Side-chain swaps in a minibinder against a muconolactone isomerase domain

The target is a muconolactone isomerase domain-containing protein from a Chloroflexota bacterium.

Target sequence: MRFLTTETLKAPPTAEVQALMPAELAKVKELTEQGLVSAFYIAADRSGAWMVWNVDSQAALEELHNTLPLHPYLNSEITVLAEEM

Starting binder: SMSLKERIKQKIQDFVEVLKAAKKFGIDPENIEFNEPFDVEPEKGEVEDIEEVKELLKEGIETIKERVEGLSEKVIDNLKEALEEYVESLKNQ

Predicted starting complex, target first:
Amino acid sequence: MRFLTTETLKAPPTAEVQALMPAELAKVKELTEQGLVSAFYIAADRSGAWMVWNVDSQAALEELHNTLPLHPYLNSEITVLAEEM
Amino acid sequence: SMSLKERIKQKIQDFVEVLKAAKKFGIDPENIEFNEPFDVEPEKGEVEDIEEVKELLKEGIETIKERVEGLSEKVIDNLKEALEEYVESLKNQ
Repeated sequence: MRFLTTETLKAPPTAEVQALMPAELAKVKELTEQGLVSAFYIAADRSGAWMVWNVDSQAALEELHNTLPLHPYLNSEITVLAEEM
Repeated sequence: SMSLKERIKQKIQDFVEVLKAAKKFGIDPENIEFNEPFDVEPEKGEVEDIEEVKELLKEGIETIKERVEGLSEKVIDNLKEALEEYVESLKNQ
């Protein structure tokens, strides 16, 4: 199944969030290398980010999303994407 | 498994949804860093006709223009630049 997550910060970025950014990007890279994330888009001013996920279910998505270092600081919206059949 | 053409089409369709989501959240598409719509890594020997791939990507840009309202000329120019960079990368394989 394919999903789009829209990621926005709950509050303006703090020093804590900025300090976690390298770990966040490293985790996204790891997920990308595993084929679980196929796209990562980010606004230049960091106001939003978008990820395209390739996972077995929404439950699997949520489990993986919970491993993101910035997870406690993000509002996330999930959109189910159509797959070609 | 999906063919290269099918993977490119999927990437274009997904990018349309990303642009719509950005506008819904009030984020200007000009602020999204653009090289992802065409970042499809072909397998060795999978690209036999670069001009065919280029035409598919041009069709992809037209699809984006048709399905996403209110894209600025700068966004369209950025997409065209991303197309040329991707096509150039294929020539260097």

Structures and effects alike come from a prediction model's view of the interface, with nothing measured in a lab.

The first candidate carries Phe25→Lys in the binder's first helix, and predicted binding is improved. Like the phenylalanine, the lysine lies against target Thr6 and Glu77, but it adds a salt bridge to Glu77. A polar side chain probably suits this polar patch better than an aromatic ring. This candidate becomes the current lead.

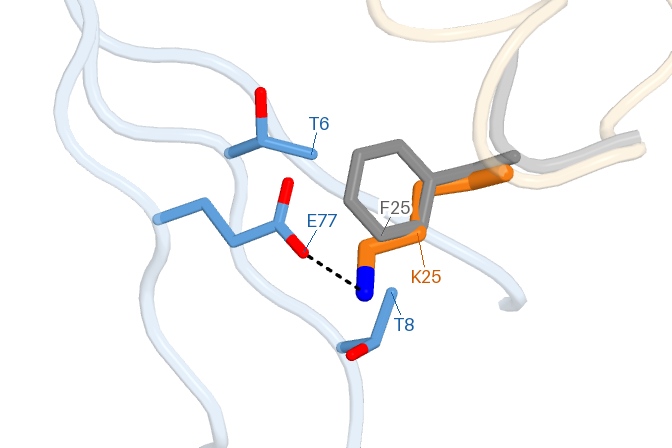
Phe25→Lys, with the old side chain in gray, the new one in orange, and target Thr6, Thr8 and Glu77 in blue. Each close-up shows one of several predicted models, with close polar atoms joined by dashes; the text follows the consensus of the predictions, so the two can differ.

With the helix swaps Val18→Lys and Lys25→Gln, predicted affinity falls sharply, and the model cannot place the binder reliably. Val18 normally nestles among target Leu4, Tyr41 and Trp50. Burying a charge there is the likely problem, though the swaps are not separated.

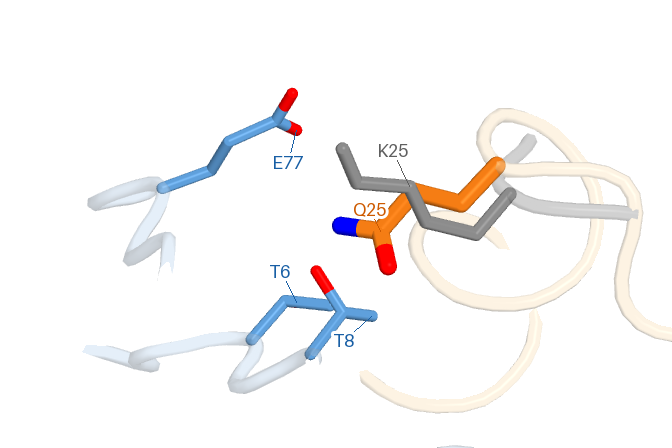
Lys25→Gln, overlaid on the earlier pose, with target Thr6, Thr8 and Glu77.

Pairing Lys11→Trp in the helix with Asn31→Tyr in the following loop leaves predicted binding essentially unchanged. Trp11 hydrogen-bonds to target Tyr41, which the lysine only grazes. Tyr31 keeps the backbone hydrogen bond to target Ala44 and adds contact with Ala43 and Asp45. The added contacts bring no net gain, and neither swap is kept.

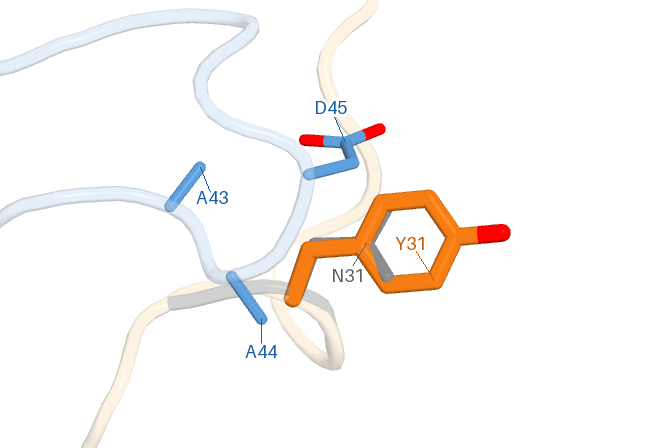
Asn31→Tyr beside target Ala43, Ala44 and Asp45.

Gln10→Asn, in the helix, makes the modelled interaction weaker. Glutamine reaches target Arg2 and Glu84, whereas asparagine, one carbon shorter, reaches only Glu84. Binder Ile32 also loses contact with target Tyr41. Length seems to matter at position 10, and the current lead stays.

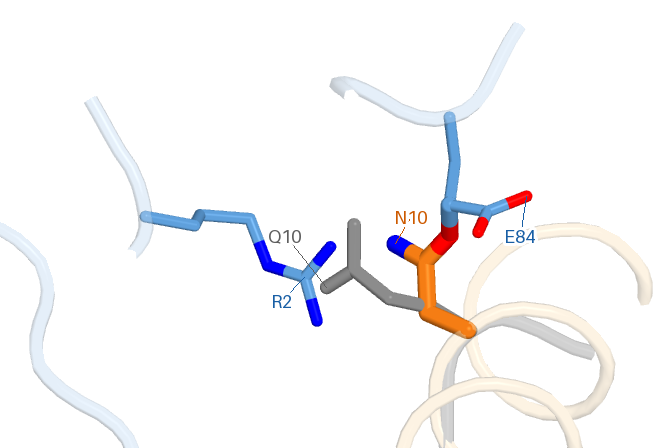
Gln10→Asn with target Arg2 and Glu84.

The candidate with Asp14→Pro in the helix and Asn31→Asp in the loop is much less likely to bind, by the model. Proline still touches target Val52 but gives up the salt bridge to Arg2, and it tends to disrupt helices. Asp31 keeps the backbone bond to target Ala44 while bringing a negative charge near Asp45. Either swap could be responsible, and both are dropped.

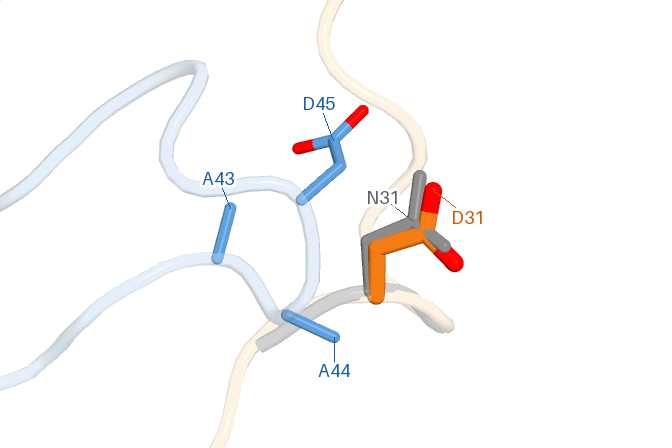
Asn31→Asp next to target Ala43, Ala44 and Asp45.

For Asp14→Phe alone, the predicted effect is strongly negative, and no dependable binding pose emerges. A bulky, uncharged ring cannot replace the salt bridge to target Arg2 and may crowd the space beside Val52. The binder keeps Asp14.

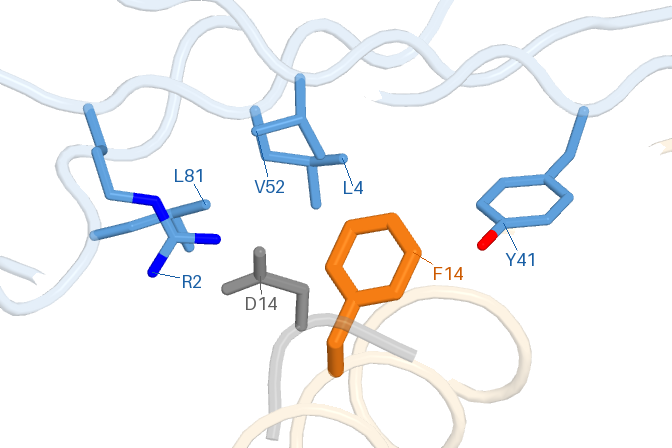
Asp14→Phe among target Arg2, Leu4, Tyr41, Val52 and Leu81.

Lys25→His in the helix and Glu33→Arg in the loop together leave predicted affinity about level. His25 stays against target Thr6 and trades the Glu77 salt bridge for a hydrogen bond, while binder Lys24 picks up a salt bridge to that glutamate. Arg33 loses the backbone bond to target Ile42 and the salt bridge to Arg46, suggesting that these are dispensable in this combination. Neither swap is carried forward.

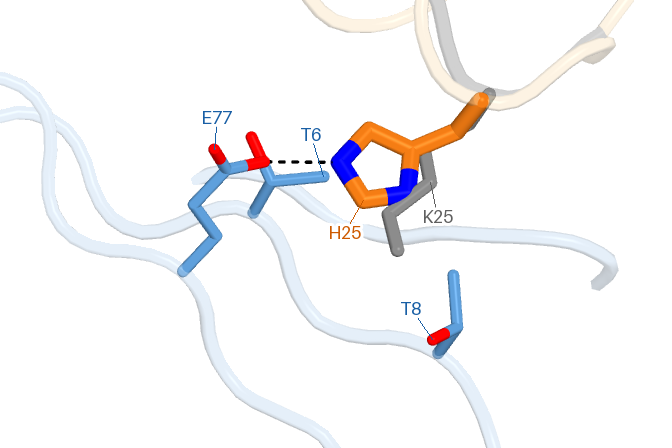
Lys25→His with target Thr6, Thr8 and Glu77.

When the helix takes Gln13→Arg and Val18→Arg, predicted binding is greatly reduced, and the binder's placement becomes uncertain. In the current lead, Gln13 only brushes target Glu84, while Val18 sits against Leu4, Tyr41 and Trp50. A long, charged residue in that hydrophobic patch is again the likelier cause. The pair is discarded.

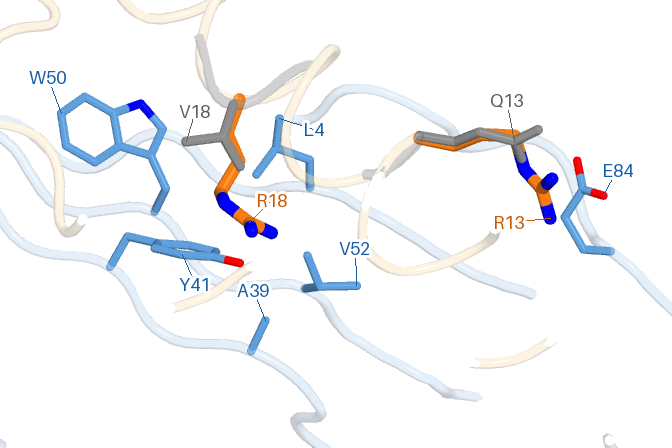
Val18→Arg and Gln13→Arg, overlaid on the earlier pose, with target residues including Leu4, Tyr41, Trp50 and Glu84.

Ala21→Ile in the helix plus Ile32→Tyr in the loop makes the modelled interaction far weaker, with no trustworthy pose. Ala21 lies just within reach of target Leu4, Thr6 and Trp50, and Ile32 rests on Tyr41 and Trp50. Both swaps add bulk around the same tryptophan, so either may overcrowd it. The current lead stands.

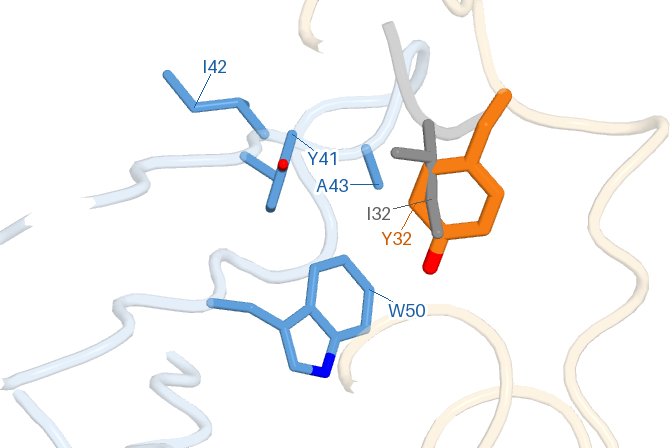
Ile32→Tyr near target Tyr41, Ile42, Ala43 and Trp50.

Next come the helix swaps Gln10→Gly and Ala22→Leu, and predicted affinity falls steeply. Glycine gives up the contacts with target Arg2 and Glu84, while Leu22 touches Trp50 as the alanine does. Binder Lys25, Ile27 and Ile32 lose their packing against target Thr6, Ser47 and Tyr41, respectively. The disturbance cannot be assigned to one swap here, and both are set aside.

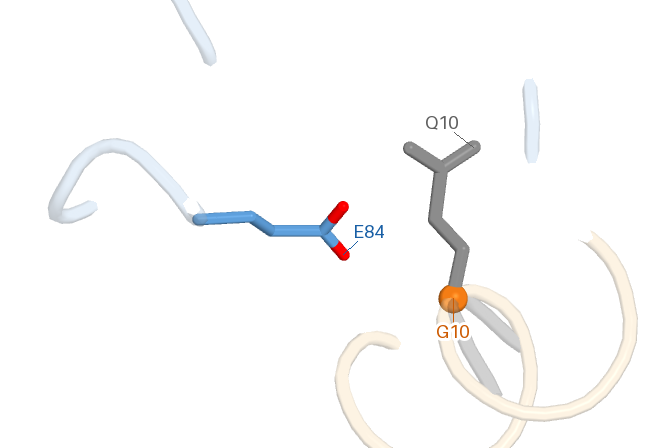
Gln10→Gly near target Glu84, with the old binder overlaid on the new pose.

Combining Lys11→His and Lys25→Ser in the helix has a roughly neutral predicted effect. His11 gains a hydrogen bond to target Tyr41, while Ser25 loses the Glu77 salt bridge and only skims Thr6. The changes may offset each other, or the earlier gain at position 25 may owe more to removing phenylalanine than to the salt bridge. The current lead keeps both lysines.

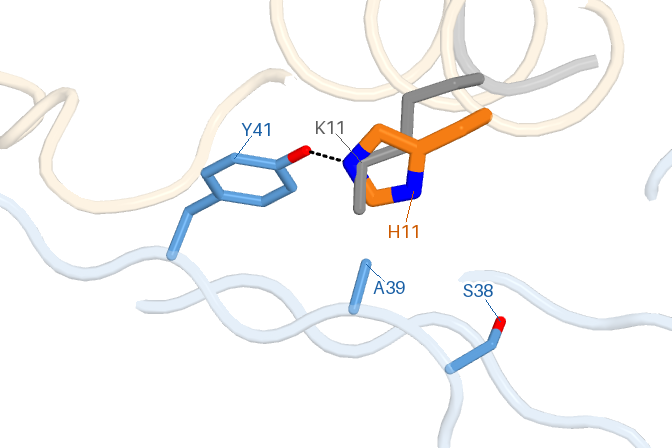
Lys11→His beside target Ser38, Ala39 and Tyr41.

With Lys11→Ile alone, predicted binding is again about the same. The lysine's faint contacts with target Ser38, Ala39 and Tyr41 disappear, and isoleucine finds no lasting partner. This side chain appears to contribute little, and the swap is not kept.

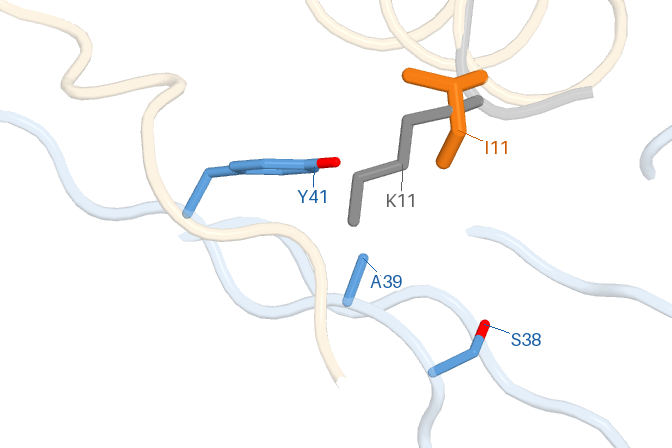
Lys11→Ile beside target Ser38, Ala39 and Tyr41.

Ala21→Val, in the helix, makes the design much less likely to bind, by the model, which finds no reliable pose. The alanine's light contact with target Leu4, Thr6 and Trp50 apparently does not mean there is room to spare. Valine's branched side chain may not fit, and it also favors a helix less. Ala21 stays.

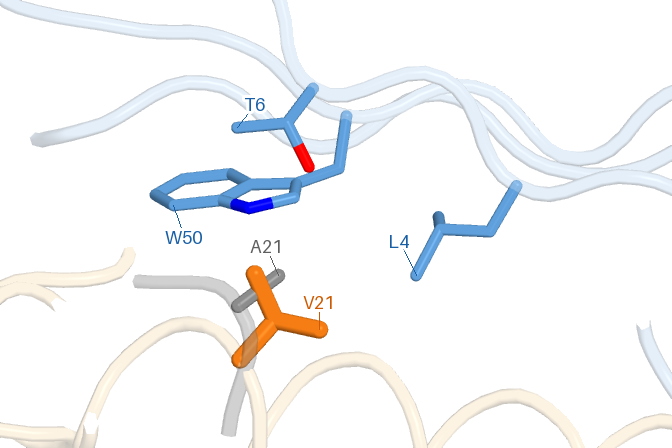
Ala21→Val facing target Leu4, Thr6 and Trp50.

The loop swap Ile27→Asn greatly reduces predicted binding. Asparagine still meets target Trp50 but loses Ser47, and binder Gln10 comes away from target Arg2. A polar amide is probably a poor substitute for a hydrocarbon against the tryptophan ring. The current lead retains Ile27.

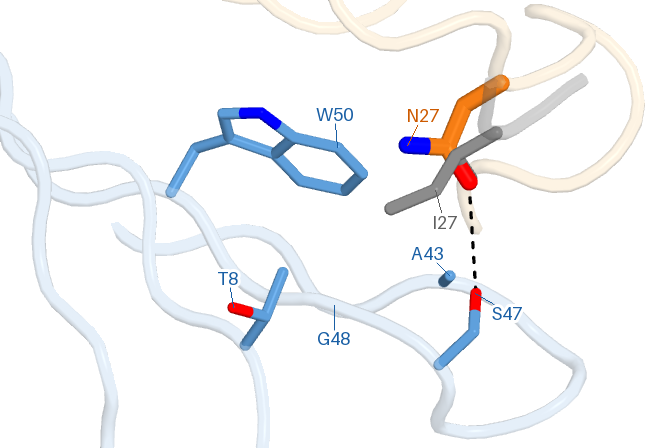
Ile27→Asn among target Thr8, Ala43, Ser47, Gly48 and Trp50.

With Gln10→Leu and Gln13→Arg in the helix, predicted affinity rises. Leu10 keeps the contact with target Arg2 and lets go of Glu84, which binder Met2 now touches. Where Gln13 hardly reaches the target, Arg13 lies against Ala82 and hydrogen-bonds to the backbone of Ala82 and Glu83. These bonds plausibly outweigh its closeness to the like charge of target Arg2, although neither swap is tested alone. The result also points to Val18→Arg as the trouble in the earlier pairing. This candidate becomes the current lead.

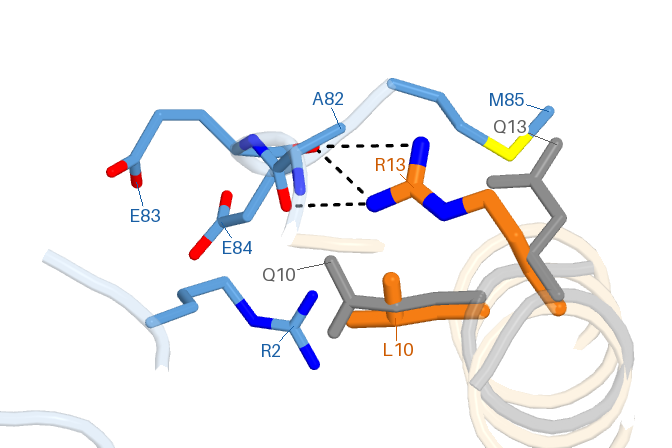
Gln13→Arg and Gln10→Leu with target Arg2, Ala82, Glu83, Glu84 and Met85.

Glu17→Leu, in the helix, has a strongly negative predicted effect. Both side chains lie against target Leu81, but binder Arg13 loses its bond to target Ala82, and binder Ile27 loses target Ser47. Glu17 may help position Arg13, one helical turn away, though the contacts do not fully explain so large a drop. The swap is dropped.

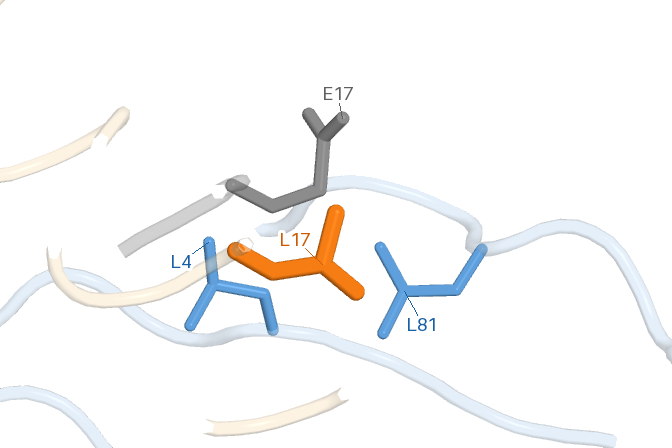
Glu17→Leu beside target Leu4 and Leu81.

With Ala22→Leu on its own, the modelled interaction gets much weaker. Leucine still touches target Trp50, but the binder shifts: Met2 leaves target Glu84, Leu10 leaves target Arg2, and Arg13 loses its bond to target Glu83. The extra bulk seems to push the helix out of place, which could also account for the earlier result with Gln10→Gly. Ala22 stays.

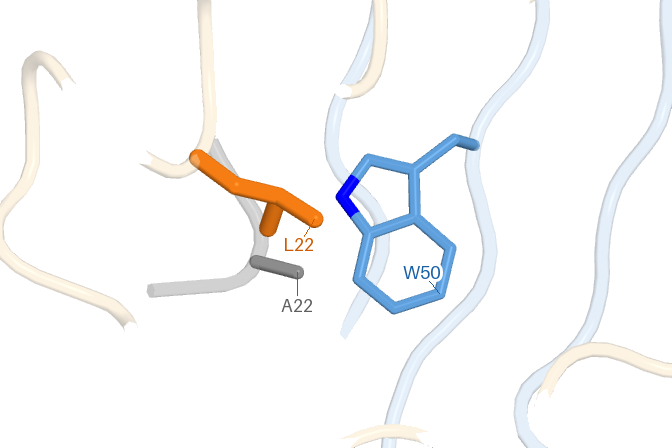
Ala22→Leu against target Trp50.

The best design overall carries Gln10→Leu, Gln13→Arg and Phe25→Lys. Its predicted binding is greatly improved over the start, and the model is confident in its interface.

Final binder: SMSLKERIKLKIRDFVEVLKAAKKKGIDPENIEFNEPFDVEPEKGEVEDIEEVKELLKEGIETIKERVEGLSEKVIDNLKEALEEYVESLKNQ

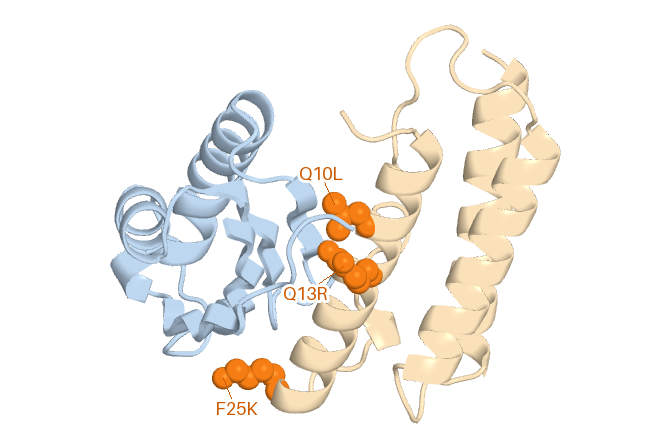
The final complex, with the target in pale blue, the binder in pale orange, and the side chains that differ from the start as orange spheres.

The predictions favor a binder that covers the target's strand residues Leu4, Tyr41 and Trp50 with closely fitting hydrophobic side chains. Binder Val18, Ile27 and Ile32 fill this role, along with the untested Phe15, while positions 21 and 22 do best as small alanines. Near target Arg2, the model favors Asp14 for its salt bridge and a side chain at position 10 long enough to make contact. Leu10 paired with Arg13, which bonds to the target backbone at Ala82 and Glu83, fares best, with Glu17 kept alongside. Binder position 25 appears to want a polar residue facing target Glu77, whereas position 11 tolerates varied side chains. The predictions argue against charge at binder position 18, added bulk around target Trp50, a polar replacement for Ile27, a shorter side chain at position 10, and hydrophobic replacements for Asp14 or Glu17.